Biochemist: This site on an acyl-CoA N-acyltransferase from Gloeophyllaceae mixes aromatic rings with acidic and basic side chains, across helices, strands and loops. How does a binder cover the greasy parts without leaving charges stranded away from water? We have a 92-residue minibinder to work from.

The target sequence: MPNTSKATRYVAIETRRLILRTPTLSDAPAYAALFSNPLNYEHEPHKPSNPSVEHYERVLSSFIEGTHKRKSAVLTICLKDGEEIIGTGGFNSIFTRKPGNVRIGDAGFMIDSAHWRKGYAKEAVAAMLDWAFIPSSLARRGQPAIDVVVFESLAANDRIKGLLSGCFGFQATLRDGGFGAEQVWEITRADWLKRSTMMGLPDGDIPFPASLRPDPQAAGT

The starting binder: IRVELEEIPSSKVEIFIVHLEDTNKRARVELRIISIKGNLVHAKIYAPDGFVIGNVQKEWLPDVSFEELLKEMIEELYEEAPERFDPYFEEE

The predicted pose of the binder on its target:
Amino acid sequence: MPNTSKATRYVAIETRRLILRTPTLSDAPAYAALFSNPLNYEHEPHKPSNPSVEHYERVLSSFIEGTHKRKSAVLTICLKDGEEIIGTGGFNSIFTRKPGNVRIGDAGFMIDSAHWRKGYAKEAVAAMLDWAFIPSSLARRGQPAIDVVVFESLAANDRIKGLLSGCFGFQATLRDGGFGAEQVWEITRADWLKRSTMMGLPDGDIPFPASLRPDPQAAGT
Amino acid sequence: IRVELEEIPSSKVEIFIVHLEDTNKRARVELRIISIKGNLVHAKIYAPDGFVIGNVQKEWLPDVSFEELLKEMIEELYEEAPERFDPYFEEE
């Protein structure tokens, strides 16, 4: 039987208003609620069929394991004040694309419809990009190497298009998909650095978040 | 693990329903062909709730049918990360 006394890799990212963190199993009721709200997946090709708390306990367990293995980094998005869970986001899959050995972060996010139009999606995505593109000399436990962040959505999803192309200025390409036309953003470190500098965000010397410091995530050792 | 593929008829996109069986449990996931560059095939595996289970890339060798290639790709991903599939296995 696995023992939780050993150090476990996890992610915690702090922004002005949000915390993006590796889930705990106690997050499961919030995930069941998120995926029971049809507005949250209005433009998704897949529809959840099992919104039970028990199902999401199993799903969250797999996200925790994936972070430990550095195969993914799916995070719970919380308001800093009061710890209310408002969504989920991060990297469903982190893998090496061949040829060329390019490290890909396959990204996604969902903010509950009750919290739309407050800038939370922009803040969360910026945090995800900052985390993904931390220089390797500053990378620590649980921080995978990522060269390119990829977002994909149905082309009809005007909200994500408004965010990634409108607000951030990233370029999408279109492709055919089984559920309709899709739009794809491939975002490099250089793309993010250029955009964050233009938006007045820090460049080069991004402050290392206190929650990602190398030490205290490992209990007792 | 046993893998069976069901091709979804589509005019433009290679999408397969993947039926998995392990012991007495079954799962149903979706395999989507993302690209084929030369003989390198890239597939992405989706859970029923829309989460990505994983990405897998494999060379398609001349003596291997496309169906056999896709089964091998799923088996490889399952062997590497069975926990990504576990939430979606259910009793009948």

Structural biologist: The structures and binding effects here are all predicted, not measured. Every mutation is in the binder, and each design is compared with the baseline, the best design so far.

Biochemist: How does Lys12Arg/Glu30Phe bind compared with the starting design?

Structural biologist: About equally well in the prediction, so the baseline stays. In its loop, Arg12 preserves lysine's salt bridge to the target's Asp176. On strand 3, Phe30 still touches the target's His46 but cannot hydrogen-bond to it as glutamate does. New polar contacts from binder Arg32 and Val52 may compensate.

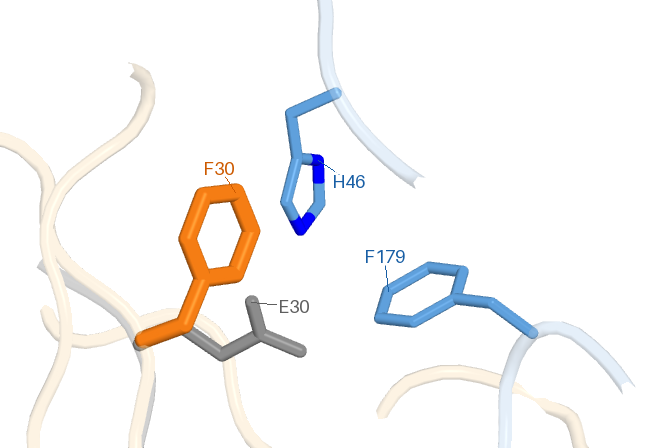
Glu30Phe beside target His46 and Phe179, with the old side chain gray, the new one orange and target residues blue. Dashes in these pictures mark polar contacts in a single prediction; a bond that most other predictions lack is treated as absent in the text.

Biochemist: Does Arg32Glu/Lys44Phe strengthen or weaken the complex?

Structural biologist: It is predicted to weaken it greatly. In the baseline, Arg32 on strand 3 lies against the target's Phe179 and pairs with Glu182, while Lys44 on strand 4 pairs with Asp106 and Glu152. The variant has no reliable docking arrangement, plausibly because an acid and a hydrophobic ring now face those carboxylates.

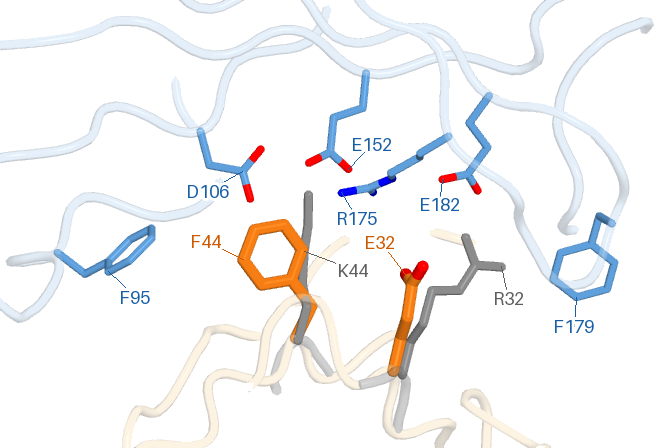
Arg32Glu/Lys44Phe laid onto the earlier pose, near target Asp106, Glu152, Phe179 and Glu182.

Biochemist: Is Arg32Tyr/Lys44Asn a stronger binder?

Structural biologist: No, it is predicted to be far weaker, again with an uncertain placement. Tyrosine and asparagine can donate hydrogen bonds, but neither supplies positive charge. Polarity alone seems insufficient for the target's acids, though I can't divide the blame between the positions.

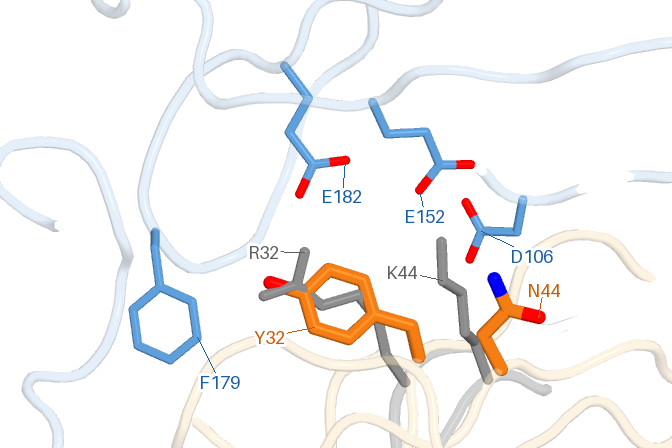
Arg32Tyr/Lys44Asn with target Asp106, Glu152, Phe179 and Glu182.

Biochemist: What does Leu40Tyr/Ala81Gln do to recognition of the target?

Structural biologist: Predicted recognition improves, and this becomes the baseline. On strand 4, Tyr40 extends leucine's contact with the target's Lys98 to Pro99, a good surface for an aromatic ring. Loop residue Ala81 only grazes the target's Lys69, whereas the longer Gln81 rests against Lys71. Either added surface could explain the gain.

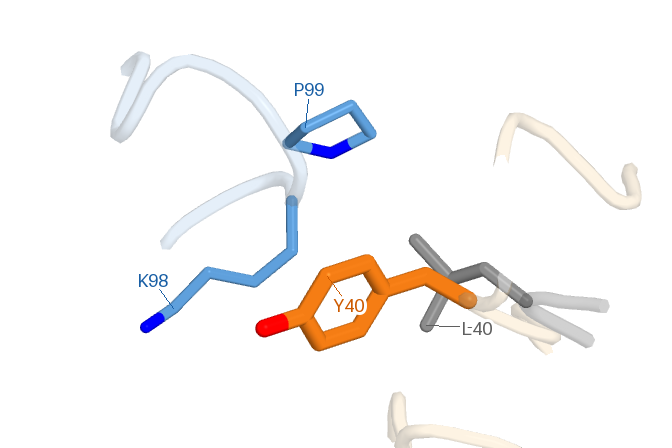
Leu40Tyr with target Lys98 and Pro99.

Biochemist: How does Lys44Ile/Tyr46Trp compare with that baseline?

Structural biologist: It is expected to bind much more weakly. On strand 4, Trp46 keeps tyrosine's contact with the target's His46 and adds Pro45. Ile44, however, merely brushes the target's Glu152, and the salt bridges to it and Asp106 disappear. I suspect the missing charge, although tryptophan's bulk could contribute.

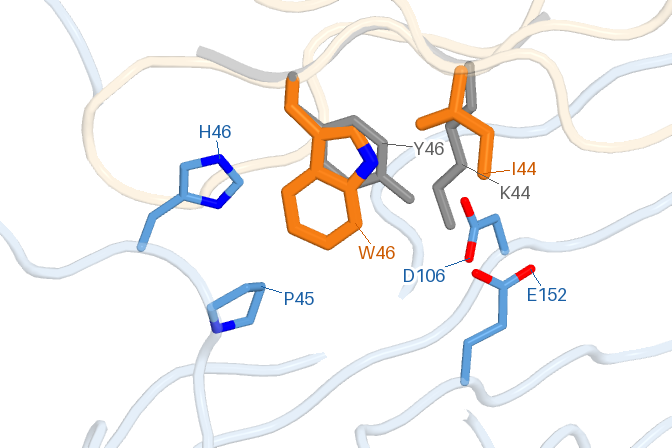
Lys44Ile/Tyr46Trp with target Pro45, His46, Asp106 and Glu152.

Biochemist: Does Phe51Leu/Gln57Val tighten or loosen the complex?

Structural biologist: It tightens the modelled complex, so both mutations join the baseline. Loop residue Leu51 keeps the target's Phe35 but loses phenylalanine's contacts with Val59 and Phe63. On strand 5, Val57 gives up glutamine's hydrogen bonds to the backbone of target Thr96 and Lys98, and nestles against Phe95 and Lys98. Valine suits strands and nonpolar surfaces, which may outweigh the losses, but neither mutation appears alone.

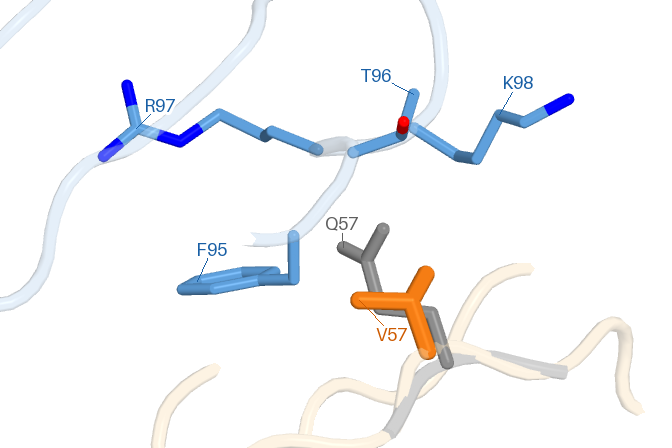
Gln57Val with target Phe95, Thr96, Arg97 and Lys98.

Biochemist: Is Ile15Gly/Arg84Gln any stronger?

Structural biologist: No, it is predicted to bind about as well, and the baseline stands. Gly15 on strand 2 loses isoleucine's contact with the target's Gly178. On helix 2, Gln84 stays against the target's Ser62 and hydrogen-bonds to its backbone, replacing arginine's bond to the Asn92 backbone. Binder Arg32 also trades its Glu182 salt bridge for the target's Gly178 backbone, so this region seems adaptable.

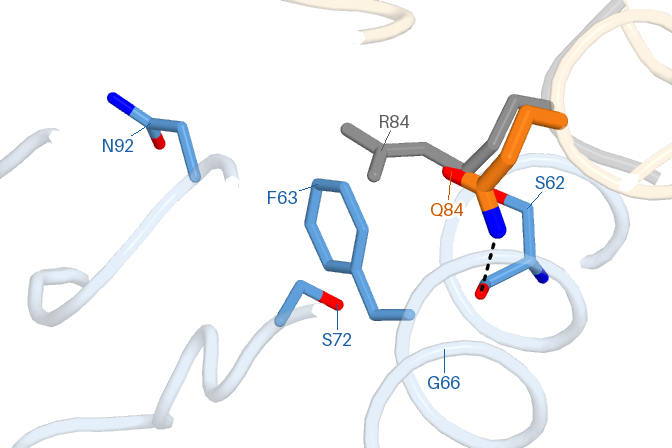
Arg84Gln with target Ser62, Phe63 and Asn92.

Biochemist: Help me understand the effect of Ile74Val/Asp86Ala on recognition.

Structural biologist: It looks essentially unchanged in the prediction, and neither mutation is kept. Position 74 on helix 1 makes no lasting contact with the target. Position 86 on helix 2 only skims the target's Arg58 as either residue, so the aspartate's charge probably contributes little.

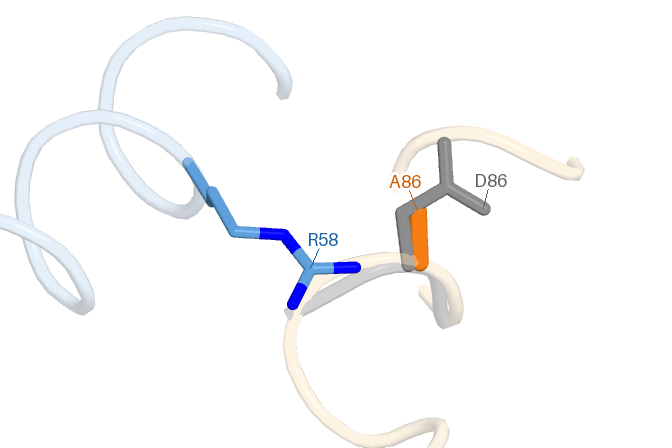
Asp86Ala with target Arg58.

Biochemist: How does Gly54Ala/Asn55Gln bind relative to the baseline?

Structural biologist: More weakly, by prediction. Both sit on strand 5, where position 54 hardly meets the target's Ser93 either way. Asn55 hydrogen-bonds to the target's Ser93 and Asp106 and lies against Phe95. Gln55 loses the side-chain bond to Ser93 while retaining the rest. The longer amide may fit less well, or alanine may constrain the backbone.

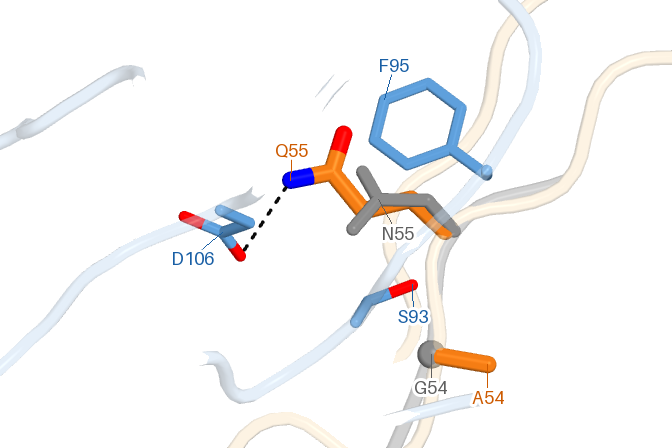
Gly54Ala/Asn55Gln with target Ser93, Phe95 and Asp106.

Biochemist: Does Arg26Lys/Asp86Ala strengthen or weaken the complex?

Structural biologist: Neither, in the model, so the baseline holds. Position 26 on strand 3 stays positive and out of steady contact, and Ala86 loses aspartate's faint touch on the target's Arg58. Again, that acid looks dispensable.

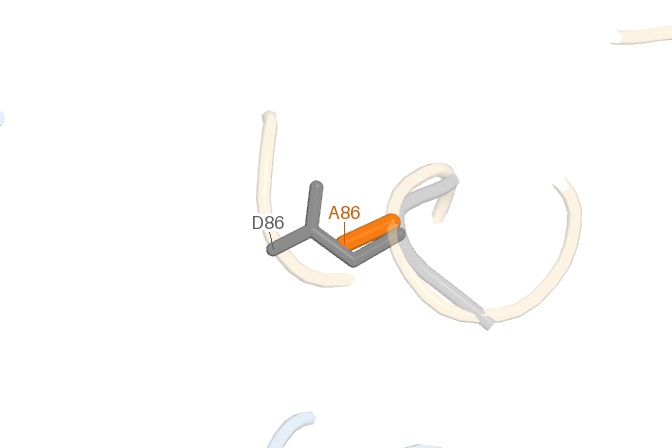
Asp86Ala, with no target residue close enough to draw.

Biochemist: Is Phe16Tyr/Lys37Glu a stronger binder?

Structural biologist: No, its computed binding is similar, and it isn't carried forward. Position 16 on strand 2 doesn't engage the target. Lys37 on strand 3 sits near the target's like-charged Arg97, whereas Glu37 just grazes Lys98 and Pro99. The reversal forms no salt bridge, and water may already screen the repulsion.

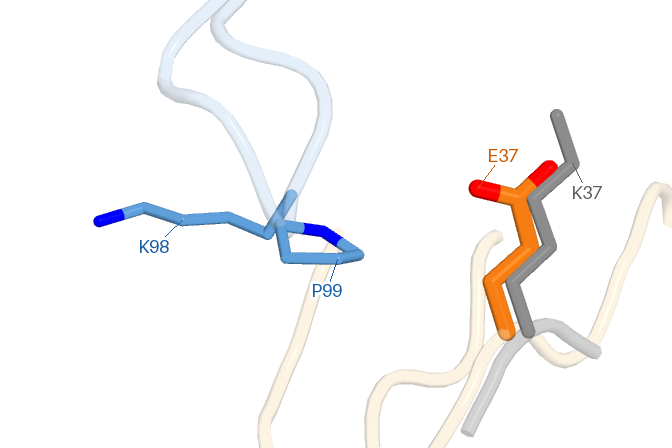
Lys37Glu with target Lys98 and Pro99.

Biochemist: How does Val57Leu/Tyr88Glu affect recognition?

Structural biologist: Predicted recognition suffers badly. In the baseline, Val57 fits against the target's Phe95 and Lys98, and Tyr88 on helix 2 against His55. Leucine might crowd its site, and glutamate removes an aromatic face, but the variant's placement is too uncertain to tell which matters.

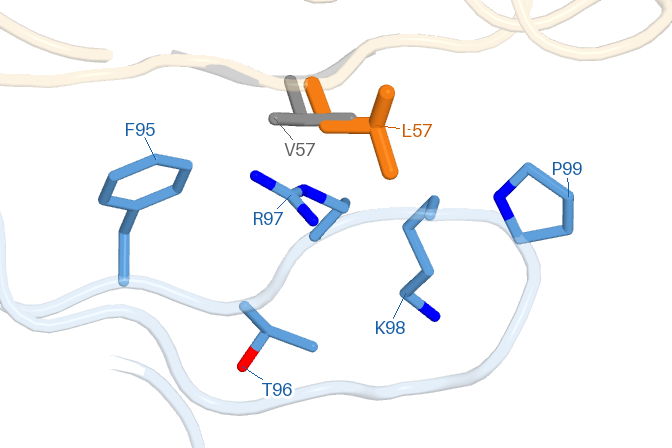
Val57Leu laid onto the earlier pose, near target Phe95 and Lys98.

Biochemist: Describe how Val52His/Gln81Asp binds against the baseline.

Structural biologist: It is predicted to bind more weakly. Loop residue 52 touches the target's Asn92 as either valine or histidine. Asp81 loses glutamine's close fit against the target's Lys71, scarcely reaching it or Lys69. Reach may matter more than opposite charge here, though the bulkier histidine could also cost something.

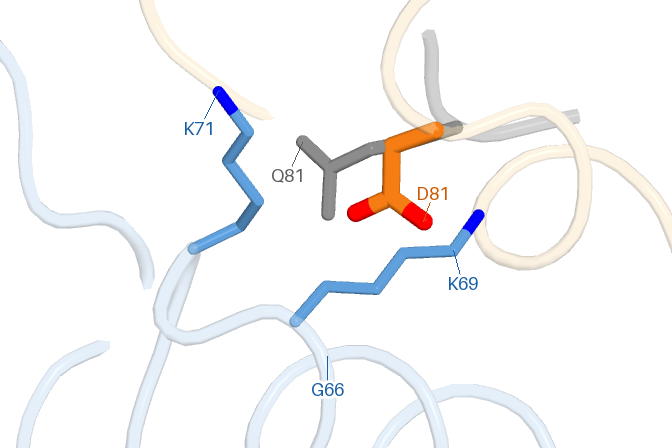
Gln81Asp with target Gly66, Lys69 and Lys71.

Biochemist: Does Glu30Leu/Arg32Lys make the complex stronger or weaker?

Structural biologist: Neither, as predicted, so the baseline stays. Leu30 loses the hydrogen bond to the target's His46 and most contact with Phe179. Lys32 also leaves Phe179 and approaches the target's positive Arg175, but preserves the Glu182 salt bridge. Either basic residue seems to serve.

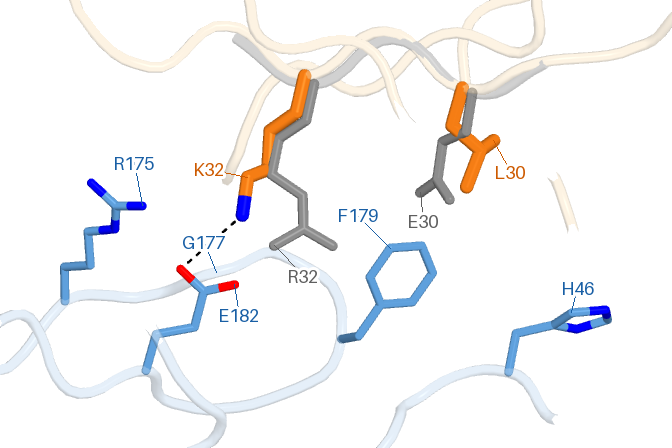
Glu30Leu/Arg32Lys with target His46, Arg175, Phe179 and Glu182.

Biochemist: Is Ile15Glu/Leu51Met stronger?

Structural biologist: No, it is expected to bind about as well, and isn't kept. Glu15 retains little of isoleucine's contact with the target's Gly178, while the flexible Met51 touches the target's Val59 as well as Phe35. The effects may cancel, or both may be small.

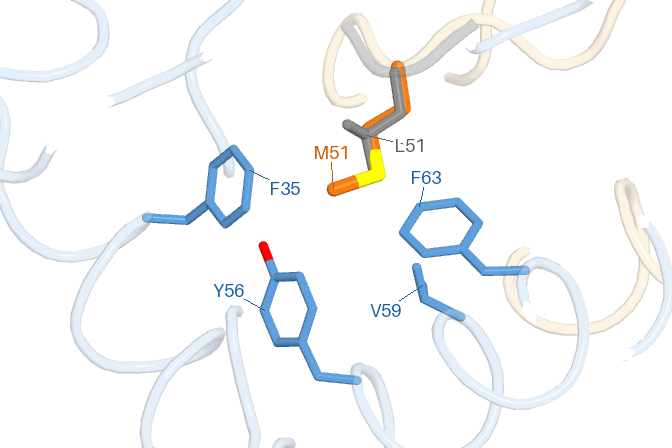
Leu51Met with target Phe35, Val59 and Phe63.

Biochemist: What effect does Arg84Glu/Pro87Lys have on recognition?

Structural biologist: Recognition falls sharply in the prediction, with no dependable pose. In the baseline's helix 2, Arg84 bonds to the target's Asn92 backbone and Pro87 sits against Arg58 and Val59. Glutamate cannot donate that bond, but Gln84 loses it too at no evident cost. The new negative charge, or a long lysine beside the target's Arg58, seems likelier to be responsible.

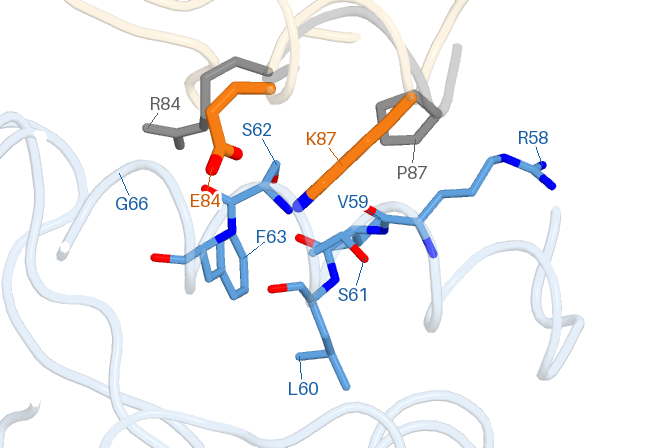
Arg84Glu/Pro87Lys laid onto the earlier pose, near target Arg58, Val59 and Ser62.

Biochemist: How does Lys44Glu/Pro87Arg bind compared with the baseline?

Structural biologist: Far more weakly, by prediction, and it can't be placed with confidence. Glu44 would face the target's Asp106 and Glu152 with their own charge, and Arg87 would replace a compact ring with a cation near the target's Arg58. Either repulsion could suffice.

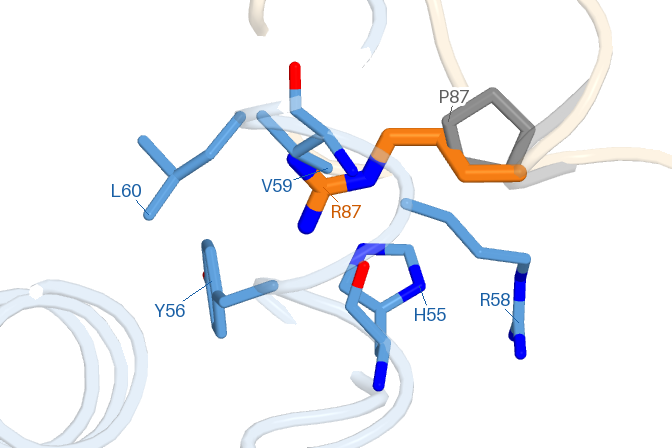
Pro87Arg laid onto the earlier pose, near target His55, Arg58 and Val59.

Biochemist: Which design is best overall?

Structural biologist: The one carrying Leu40Tyr/Phe51Leu/Gln57Val/Ala81Gln. It is predicted to bind far better than the start, with a confidently modelled interface.

Its sequence: IRVELEEIPSSKVEIFIVHLEDTNKRARVELRIISIKGNYVHAKIYAPDGLVIGNVVKEWLPDVSFEELLKEMIEELYEEQPERFDPYFEEE

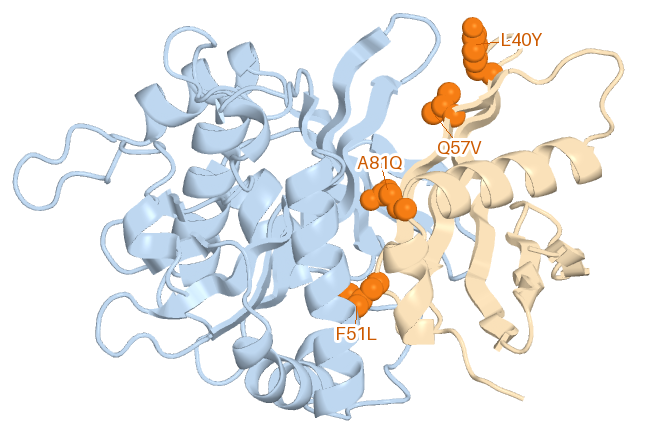
The final complex, with the target pale blue, the binder pale orange and side chains that differ from the start as orange spheres.

Biochemist: So what does this target want from a binder?

Structural biologist: The predictions favor positive charge facing its acids: binder Lys44 at Asp106 and Glu152, and arginine or lysine at 32 near Glu182. Every design replacing Lys44 fares far worse, though each carries another mutation. They also favor the short amide of Asn55 at the target's Ser93 and Asp106, next to binder Gly54.

Around that polar center, they favor close-fitting surfaces: binder Tyr40 on the target's Lys98 and Pro99, Val57 on Phe95, leucine or methionine at 51 on Phe35, Gln81 on Lys71, Pro87 on Arg58 and Val59, and Tyr88 on His55. Binder positions 15, 30, 37 and 86 look tolerant.

With the caution that all mutations come in pairs, the predictions argue against uncharged or acidic residues at binder positions 32 and 44, long cations at 87, acids at 81, 84 and 88, and larger side chains at 52, 54 and 55, or leucine in place of Val57.